The target was a DUF1330 domain-containing protein from Maritimibacter.

Target sequence: MGYEIEMRLWVRPGEDAGFQDYGSRTVAIMARHGARLLDVARPDAVNGPQEILRLRFPSQEAFGAYREDPALAALSDLRARVVKKTEVTA

Starting antibody Fv, numbered sequentially along each chain: VH: QVQLQQSGAELMKPGASVKISCKATGYTITDYYMEWVKQRPGHGLEWIGEIDPKKGITHYNEKFKGKATFTADKSSNTAYMQLSSLTSEDSAVYYCARPGKKPSIPLGYWGQGTSVTVSS VL: DIKMTQSPSSMYASLGERVTITCKASQDIYSILNWFQQKPGKSPKTLIYRADKLADGVPSRFSGSGSGQDYSLTISSLEYEDMGIYYCLQSVGVPMTFGSGTKLEIK

Backbone model:
């Protein structure tokens, strides 16, 4: 029933403040779709992700609705500026 | 109609373990997480953790890791919480709860509560 | 952990009075806040979800408001059946955390 995912995020150099802004905005959107933030890790690895989120949506459909949310699409320019790479596993 | 029926009150000695049951009727437990909540007399509510009965995945409030253990039995439609190494701090009413129909209702249906008293 | 600071811890109010209970979160919780009522000897019951949405079967004298870190529950005209303990809950993060509760007494 619940849909758990892990997001690994690589942040572009010098964009930590913008990445925090992006993160706050996306957490708000995820929360409107019933997501709960299970864990946040910020590994100190040179070539690894700077942030790992573990999330649970109520269903795969809720995650899909989040992905299609126009509010998320409105963040595409900010995302491109601050996020180097994202890996999502279910 | 969804109902959560918990096992009866327990009077326990320090150092013992107790297992609280939560039998669900009106739905299949593998369709929803089961949440567990502690209420001490005269104190507030504390979330203990949750189990996905379908996959066996658990999440514990760090405060309760090593204290509480969740299991579920699909065939009896029943979730369980075991409390180990009981102390007076474990004297409380314990609830099971299930998410509501709306995505942002994490505790929509509640069991009646199970009182655990740990005497010296 | 997200700390929920609820006030007051207890209060007396007369029938028909307007009652307001507040919760402050230690960080933005994006209006993902529930309000619960627990009547004596009963399990908690959801009153409000997503800060301002009335749960099914809850009287319209109950309302919720707030955003960011600051949230309120209001009873527009207190009824005797409203006596009990009220809790807020954030469910954005793990652990989910409750306010410490407000005991509402009549008279």
């Amino acid at each position: 029933m619940g849909y758990e995912i892990e997001m690994r995020l690589w942040v572009r150099p010098g964009e930590d403040a913008g990445f925090q802004d992006y993160g706050s905005r996306t957490v708000a959107i995820m929360a409107r779709h019933g997501a709960r933030l299970l864990d946040v890790a910020r590994p100190d690895a040179v070539n690894g992700p700077q942030e790992i989120l573990r999330l649970r949506f109520p269903s795969q459909e809720a995650f899909g609705a989040y992905r299609e949310d126009p509010a998320l699409a409105a963040l595409s320019d900010l995302r491109a500026r601050v996020v180097k790479k994202t890996e999502v596993t279910a | 109609q969804v109902q959560l029926q918990q096992s009866g009150a327990e009077l326990m000695k320090p150092g013992a373990s107790v297992k609280i049951s939560c039998k669900a009727t009106g739905y299949t437990i593998t369709d929803y997480y089961m949440e567990w909540v502690k209420q001490r007399p005269g104190h507030g509510l504390e979330w203990i953790g949750e189990i996905d009965p379908k996959k066996g995945i658990t999440h514990y409030n760090e405060k309760f890791k090593g204290k509480a253990t969740f299991t579920a039995d699909k065939s009896s439609n029943t979730a369980y919480m075991q409390l180990s190494s009981l102390t007076s701090e474990d004297s409380a009413v314990y609830y099971c709860a299930r998410p509501g129909k709306k995505p942002s209702i994490p505790l929509g249906y509640w069991g009646q509560g199970t009182s655990v008293t740990v005497s010296s | 952990d997200i700390k929920m600071t609820q006030s007051p811890s207890s209060m007396y109010a007369s029938l028909g009075e307007r009652v307001t209970i507040t919760c402050k979160a230690s960080q933005d919780i994006y209006s993902i806040l529930n309000w619960f009522q627990q009547k004596p000897g009963k399990s908690p019951k959801t009153l409000i979800y997503r800060a301002d949405k009335l749960a099914d079967g809850v009287p319209s004298r109950f309302s919720g408001s707030g955003s960011g870190q600051d949230y309120s529950l209001t009873i527009s005209s207190l009824e005797y059946e409203d006596m009990g303990i009220y809790y807020c809950l954030q469910s954005v993060g793990v652990p989910m955390t409750f306010g410490s509760g407000t005991k509402l007494e009549i008279k």

All structures and binding effects reported here were computed, not measured.

## Mutant 1

The first mutant combined heavy-chain Y33L (CDR-H1) and K55T (CDR-H2) with light-chain I32A (CDR-L1). Y33 had rested against target R56, K55 had grazed target G2, and I32 had packed against target A31. Per the model, the combination probably boosted affinity, and it became the parent. All three replacements made little or no contact, while heavy-chain H59 exchanged packing on target L38 for a hydrogen bond to target R56. No single mutation could be credited.

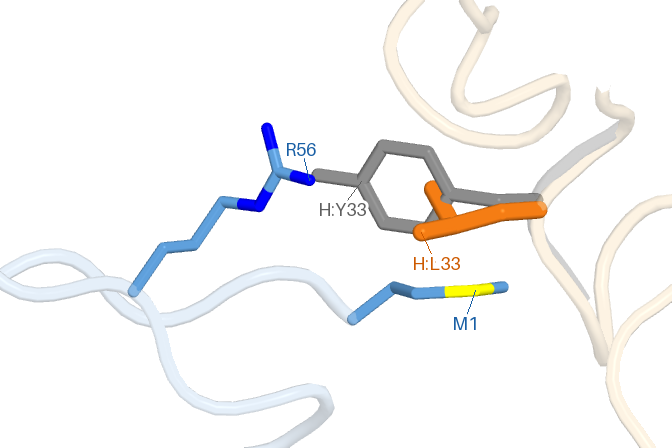
Heavy-chain Y33L near target M1 and R56, with the old binder overlaid on the new pose (old side chain gray, new orange, target residues blue). These views use one predicted model apiece and draw its polar contacts as dashes; a bond that most other predictions lack is treated as absent in the text.

## Mutant 2

Heavy-chain P106I replaced a CDR-H3 proline at the edge of target R36. Introducing it sharply lowered predicted affinity, and the parent was retained. No reliable pose emerged; the proline may have held the loop in shape.

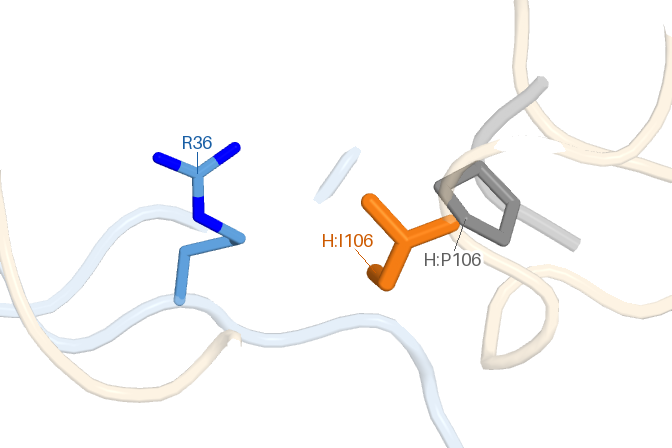
Heavy-chain P106I beside target R36.

## Mutant 3

Heavy-chain L33Y restored tyrosine where leucine had only brushed target M1. The modelled grip was thereby greatly tightened, and this mutant became the parent. Y33 packed against target G2 and R56, heavy-chain E35 gained a salt bridge to target R56, and heavy-chain D31 formed a backbone hydrogen bond with target M1. A flat aromatic ring probably suited the arginine better than leucine did.

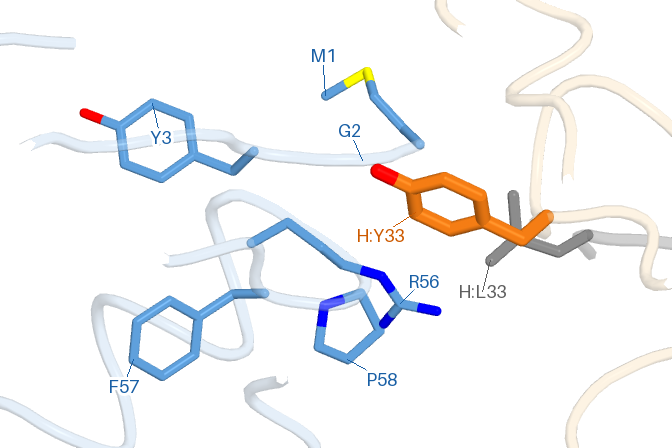
Heavy-chain L33Y with target M1, G2, Y3, R56, F57 and P58.

## Mutant 4

Heavy-chain D31G accompanied light-chain Y30F and V94R. D31 had bonded to the backbone of target M1, and Y30 had covered target helix residues S24, V27 and A28. V94, in CDR-L3, had packed against target R36 and L38 and made a backbone hydrogen bond with target L37. Computed affinity probably fell steeply, so the parent stayed. No dependable pose was found. An arginine beside target R36 could have been repelled, but the mutations were not separated.

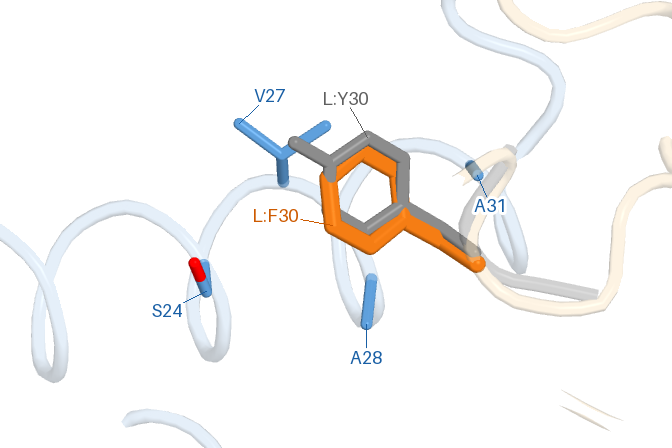
Light-chain Y30F, overlaid on the parent's pose, with target S24, V27, A28 and A31.

## Mutant 5

Heavy-chain P103F replaced a CDR-H3 proline lying against target H33. Introducing it lowered predicted affinity, and it was not kept. Phenylalanine still touched target H33 and also reached target P58, E61 and A62. These additions did not explain the decline, which may have reflected lost loop rigidity.

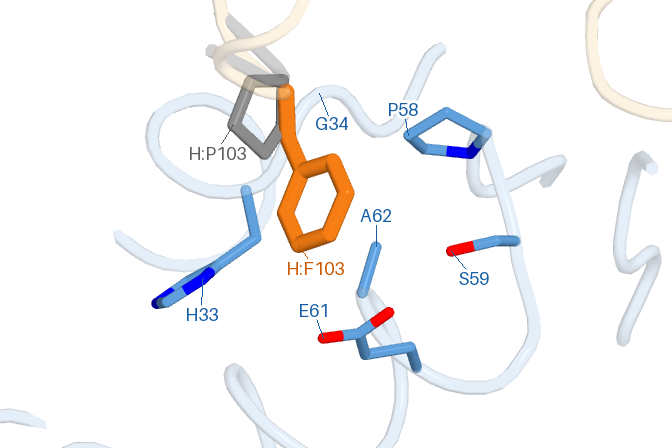
Heavy-chain P103F with target H33, P58, E61 and A62.

## Mutant 6

Heavy-chain T30P and Y33L were joined by light-chain S91L. T30 had skimmed target M1, Y33 had packed against target G2 and R56, and S91 had lightly touched target A35 and R36. The predicted grip was greatly loosened, leaving the parent in place. No credible pose remained. Y33L alone was already costly but had allowed a pose in mutant 1, so the other mutations probably added to the damage.

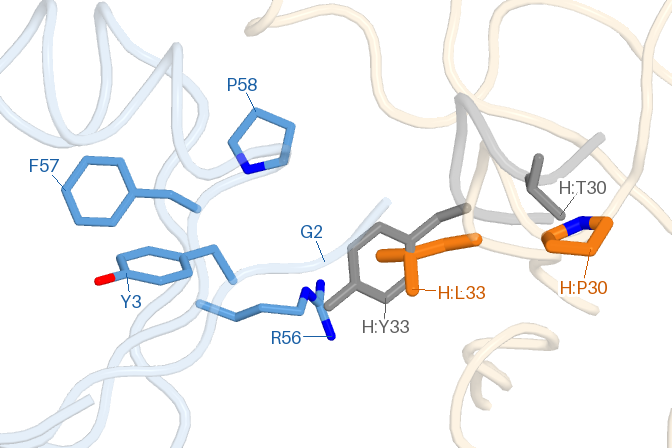
Heavy-chain Y33L and T30P with target G2, Y3, R56, F57 and P58.

## Mutant 7

Heavy-chain D52N neutralized a CDR-H2 aspartate hydrogen-bonded to the backbone of target G2. Per the model, this probably left affinity about the same, and the parent was retained. N52 merely grazed target E4, which gained contacts with heavy-chain Y33 and I57 but lost its hydrogen bond to heavy-chain H59. The rearrangement may have compensated for the missing backbone contact.

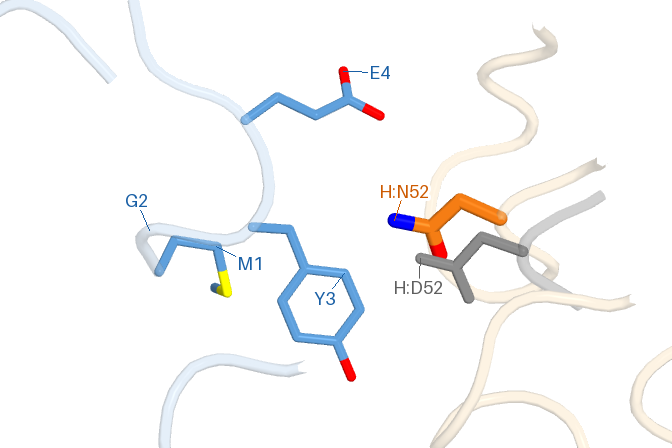
Heavy-chain D52N with target M1, G2, Y3 and E4.

## Mutant 8

Heavy-chain Y32F removed the hydroxyl from a CDR-H1 residue in marginal contact with target M1. Introducing it kept predicted affinity roughly level, and it was not adopted. Phenylalanine made the same faint contact, suggesting that the hydroxyl contributed little.

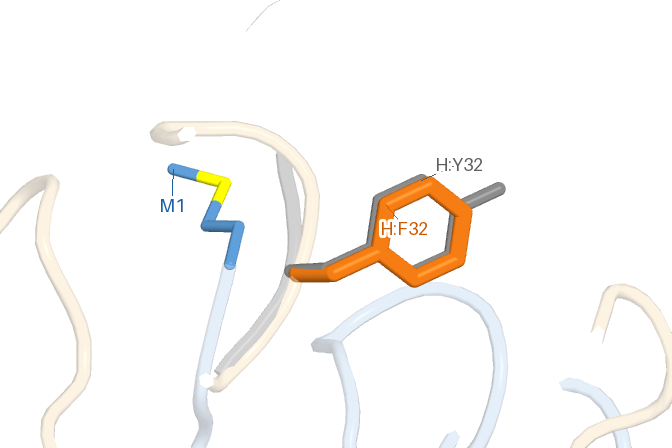
Heavy-chain Y32F beside target M1.

## Mutant 9

This mutant carried heavy-chain D52L and K54L and light-chain V92W. D52 had bonded to the backbone of target G2, K54 had rested on target M1, and V92 had engaged target L37 through packing and a backbone hydrogen bond. The modelled grip was much weakened, and the parent stood. No pose could be assigned with confidence. Tryptophan may have crowded the backbone pairing, although either leucine could also have contributed.

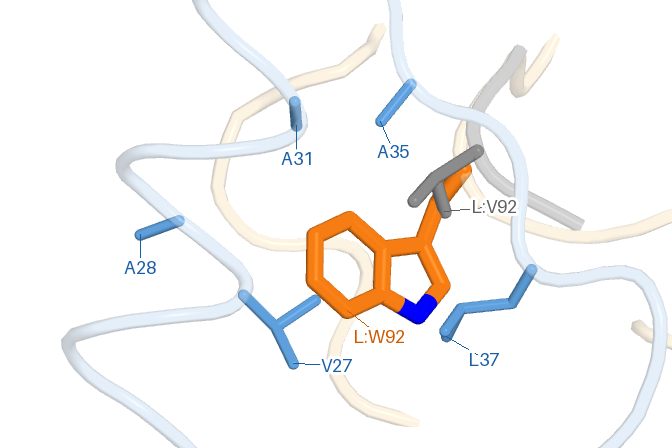
Light-chain V92W, overlaid on the parent's pose, with target V27, A28, A31, A35 and L37.

## Mutant 10

Heavy-chain T30M and S104N were combined with light-chain Y30M. T30 had brushed target M1, S104 had skirted target A31, R32 and G34, and Y30 had spanned target S24, V27 and A28. Per the model, affinity probably dropped sharply, and the mutant was set aside. Heavy-chain M30 and N104 gained hydrogen bonds to target Y3 and R32, respectively, but light-chain M30 retained only target V27. Heavy-chain D52 and light-chain V94 lost their bonds to the target backbone, suggesting a costly shift in pose.

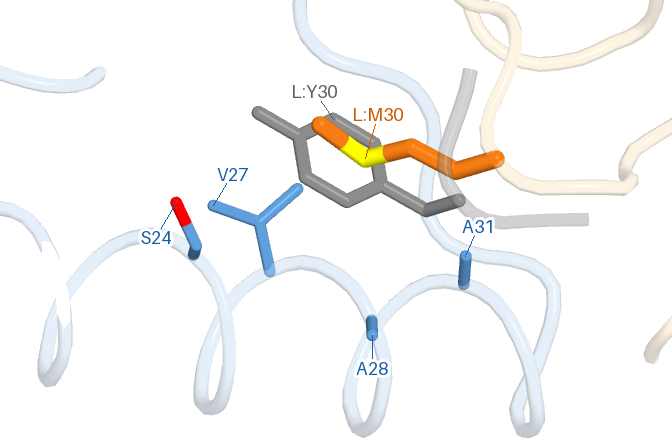
Light-chain Y30M with target S24, V27, A28 and A31.

## Mutant 11

Light-chain G93H added a side chain in CDR-L3, where glycine had scarcely touched target L37. Introducing it raised predicted affinity, and the mutant became the parent. Histidine itself made little contact. However, heavy-chain Y33 and D52 now packed against target M1 and heavy-chain S104 against target R32, while heavy-chain D31 lost its backbone bond. The benefit was probably indirect, perhaps from a less flexible CDR-L3.

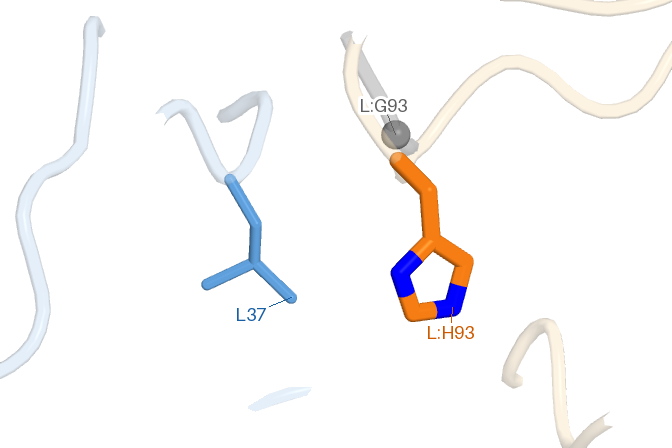
Light-chain G93H beside target L37.

## Mutant 12

Heavy-chain Y33F removed the hydroxyl from the ring contacting target M1, G2 and R56. The computed grip stayed much as it was, and the parent was kept. Phenylalanine preserved all three contacts. Together with the leucine result, this pointed to the aromatic ring as the useful feature.

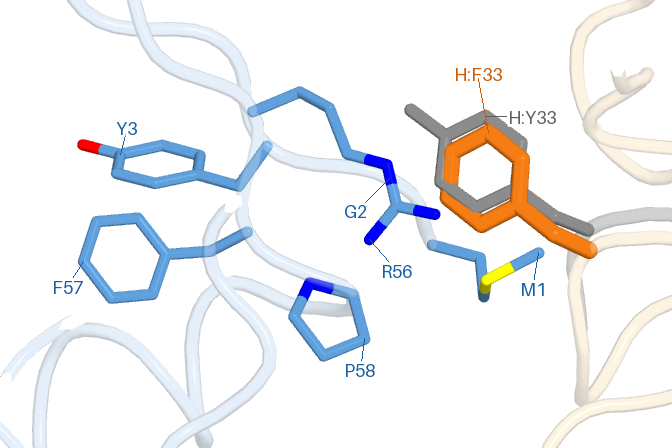
Heavy-chain Y33F with target M1, G2, Y3, R56, F57 and P58.

## Mutant 13

Heavy-chain D31N neutralized a residue that now only grazed target M1. Per the model, this probably did not alter affinity appreciably, and it was not carried forward. Asparagine remained peripheral, and heavy-chain S104 lost its packing on target R32. Neither that contact nor the charge appeared essential.

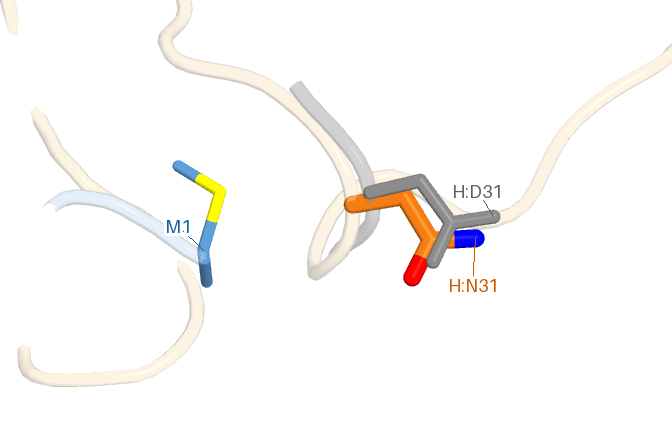
Heavy-chain D31N beside target M1.

## Mutant 14

Light-chain Y30K replaced the ring lying across target S24, V27 and A28. Introducing it greatly lowered predicted affinity, so the parent remained. Lysine reached the same residues and hydrogen-bonded to target S24, but heavy-chain packing on target M1 and H33 diminished. A flexible, charged side chain was probably a poor cover for this largely nonpolar helix face.

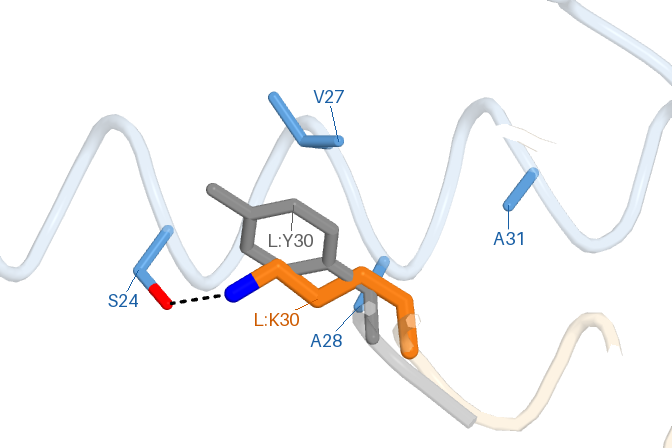
Light-chain Y30K with target S24, V27, A28 and A31.

## Mutant 15

Heavy-chain K54F altered a CDR-H2 lysine resting on target M1. The predicted grip was essentially unchanged, as was the parent. Phenylalanine only brushed target M1, and heavy-chain Y33 also lost its packing there. These contacts with the target's terminal residue apparently mattered little.

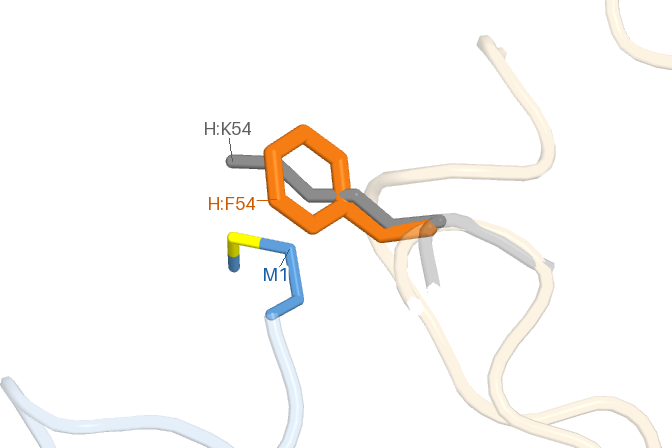
Heavy-chain K54F beside target M1.

## Mutant 16

Heavy-chain D52E, P103S and P106K were made together. D52 had contacted target M1 and G2, P103 had packed against target H33, and P106 had bordered target R36. Per the model, affinity probably fell substantially, and the mutant was dropped. E52 preserved the old contacts, whereas S103 made only faint ones. K106 bonded to the backbone of target G34 but placed positive charge near target R36, and heavy-chain Y33 and E35 lost their contacts with target R56. Repulsion and loss of both prolines were plausible causes, though not isolated.

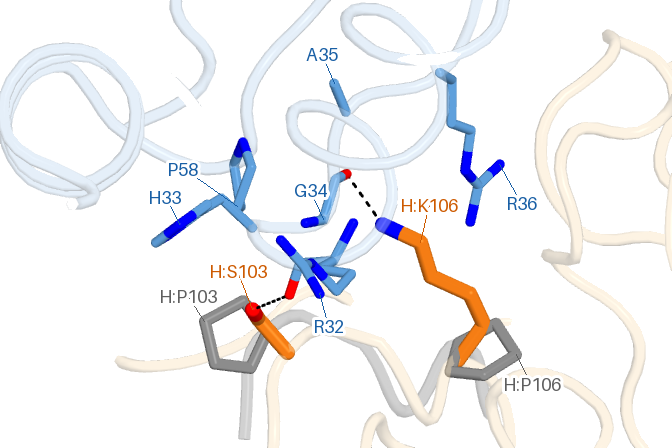
Heavy-chain P103S and P106K with target R32, H33, G34, A35, R36 and P58.

## Mutant 17

Heavy-chain I57A shortened a CDR-H2 side chain at the fringe of target E4. Introducing it left predicted affinity about level, and the parent was retained. Alanine made similarly slight contact, so bulk there seemed unnecessary.

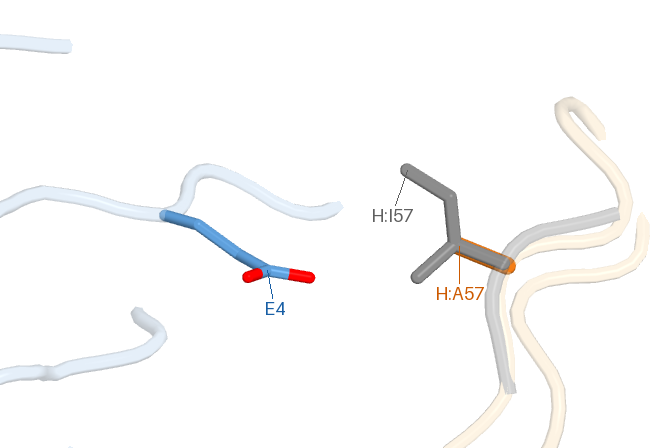
Heavy-chain I57A beside target E4.

## Mutant 18

Heavy-chain D52G removed the side chain that packed against target M1 and bonded to the backbone of target G2. The modelled grip was thereby loosened, and the mutation was not kept. Glycine made no stable contact, and heavy-chain Y33 lost its packing on target M1. Since asparagine had been tolerated without the hydrogen bond, the missing side chain or added flexibility probably mattered more than charge.

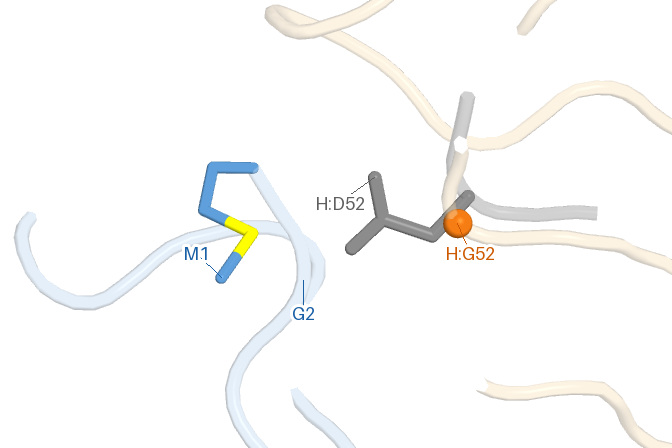
Heavy-chain D52G with target M1 and G2.

## Final design and target preferences

Mutant 11 was the best design, carrying heavy-chain K55T and light-chain I32A and G93H. Its interface was modelled with confidence, and its predicted binding was far stronger than that of the starting antibody.

Final sequence: VH: QVQLQQSGAELMKPGASVKISCKATGYTITDYYMEWVKQRPGHGLEWIGEIDPKTGITHYNEKFKGKATFTADKSSNTAYMQLSSLTSEDSAVYYCARPGKKPSIPLGYWGQGTSVTVSS VL: DIKMTQSPSSMYASLGERVTITCKASQDIYSALNWFQQKPGKSPKTLIYRADKLADGVPSRFSGSGSGQDYSLTISSLEYEDMGIYYCLQSVHVPMTFGSGTKLEIK

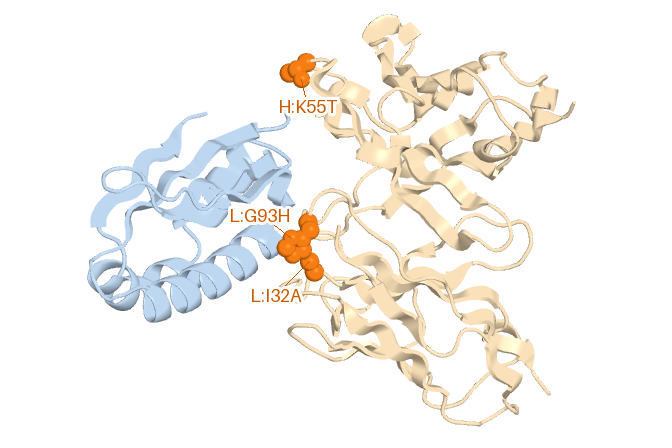
The final complex, with the target pale blue, the binder pale orange and side chains differing from the start as orange spheres.

The predictions favored an aromatic ring at heavy-chain position 33 against target R56, tyrosine at light-chain position 30 across target S24, V27 and A28, and aspartate or asparagine at heavy-chain position 52. They also favored both CDR-H3 prolines, heavy-chain P103 and P106, and histidine over glycine at light-chain position 93.

In the final model, heavy-chain E35 and E50 formed salt bridges with target R36 and R56, heavy-chain H59 bonded to target E4, and light-chain V92 and V94 paired with the backbone of target L37. These central contacts were never tested by single mutations. Heavy-chain positions 31, 32, 54 and 57 tolerated the single substitutions tried.

The predictions argued against lysine on the target's helix face, glycine at heavy-chain position 52 and leucine at heavy-chain position 33. Less certainly, because the evidence came from combined mutations, they disfavored positive charge near target R36 and added bulk at light-chain positions 91 and 92.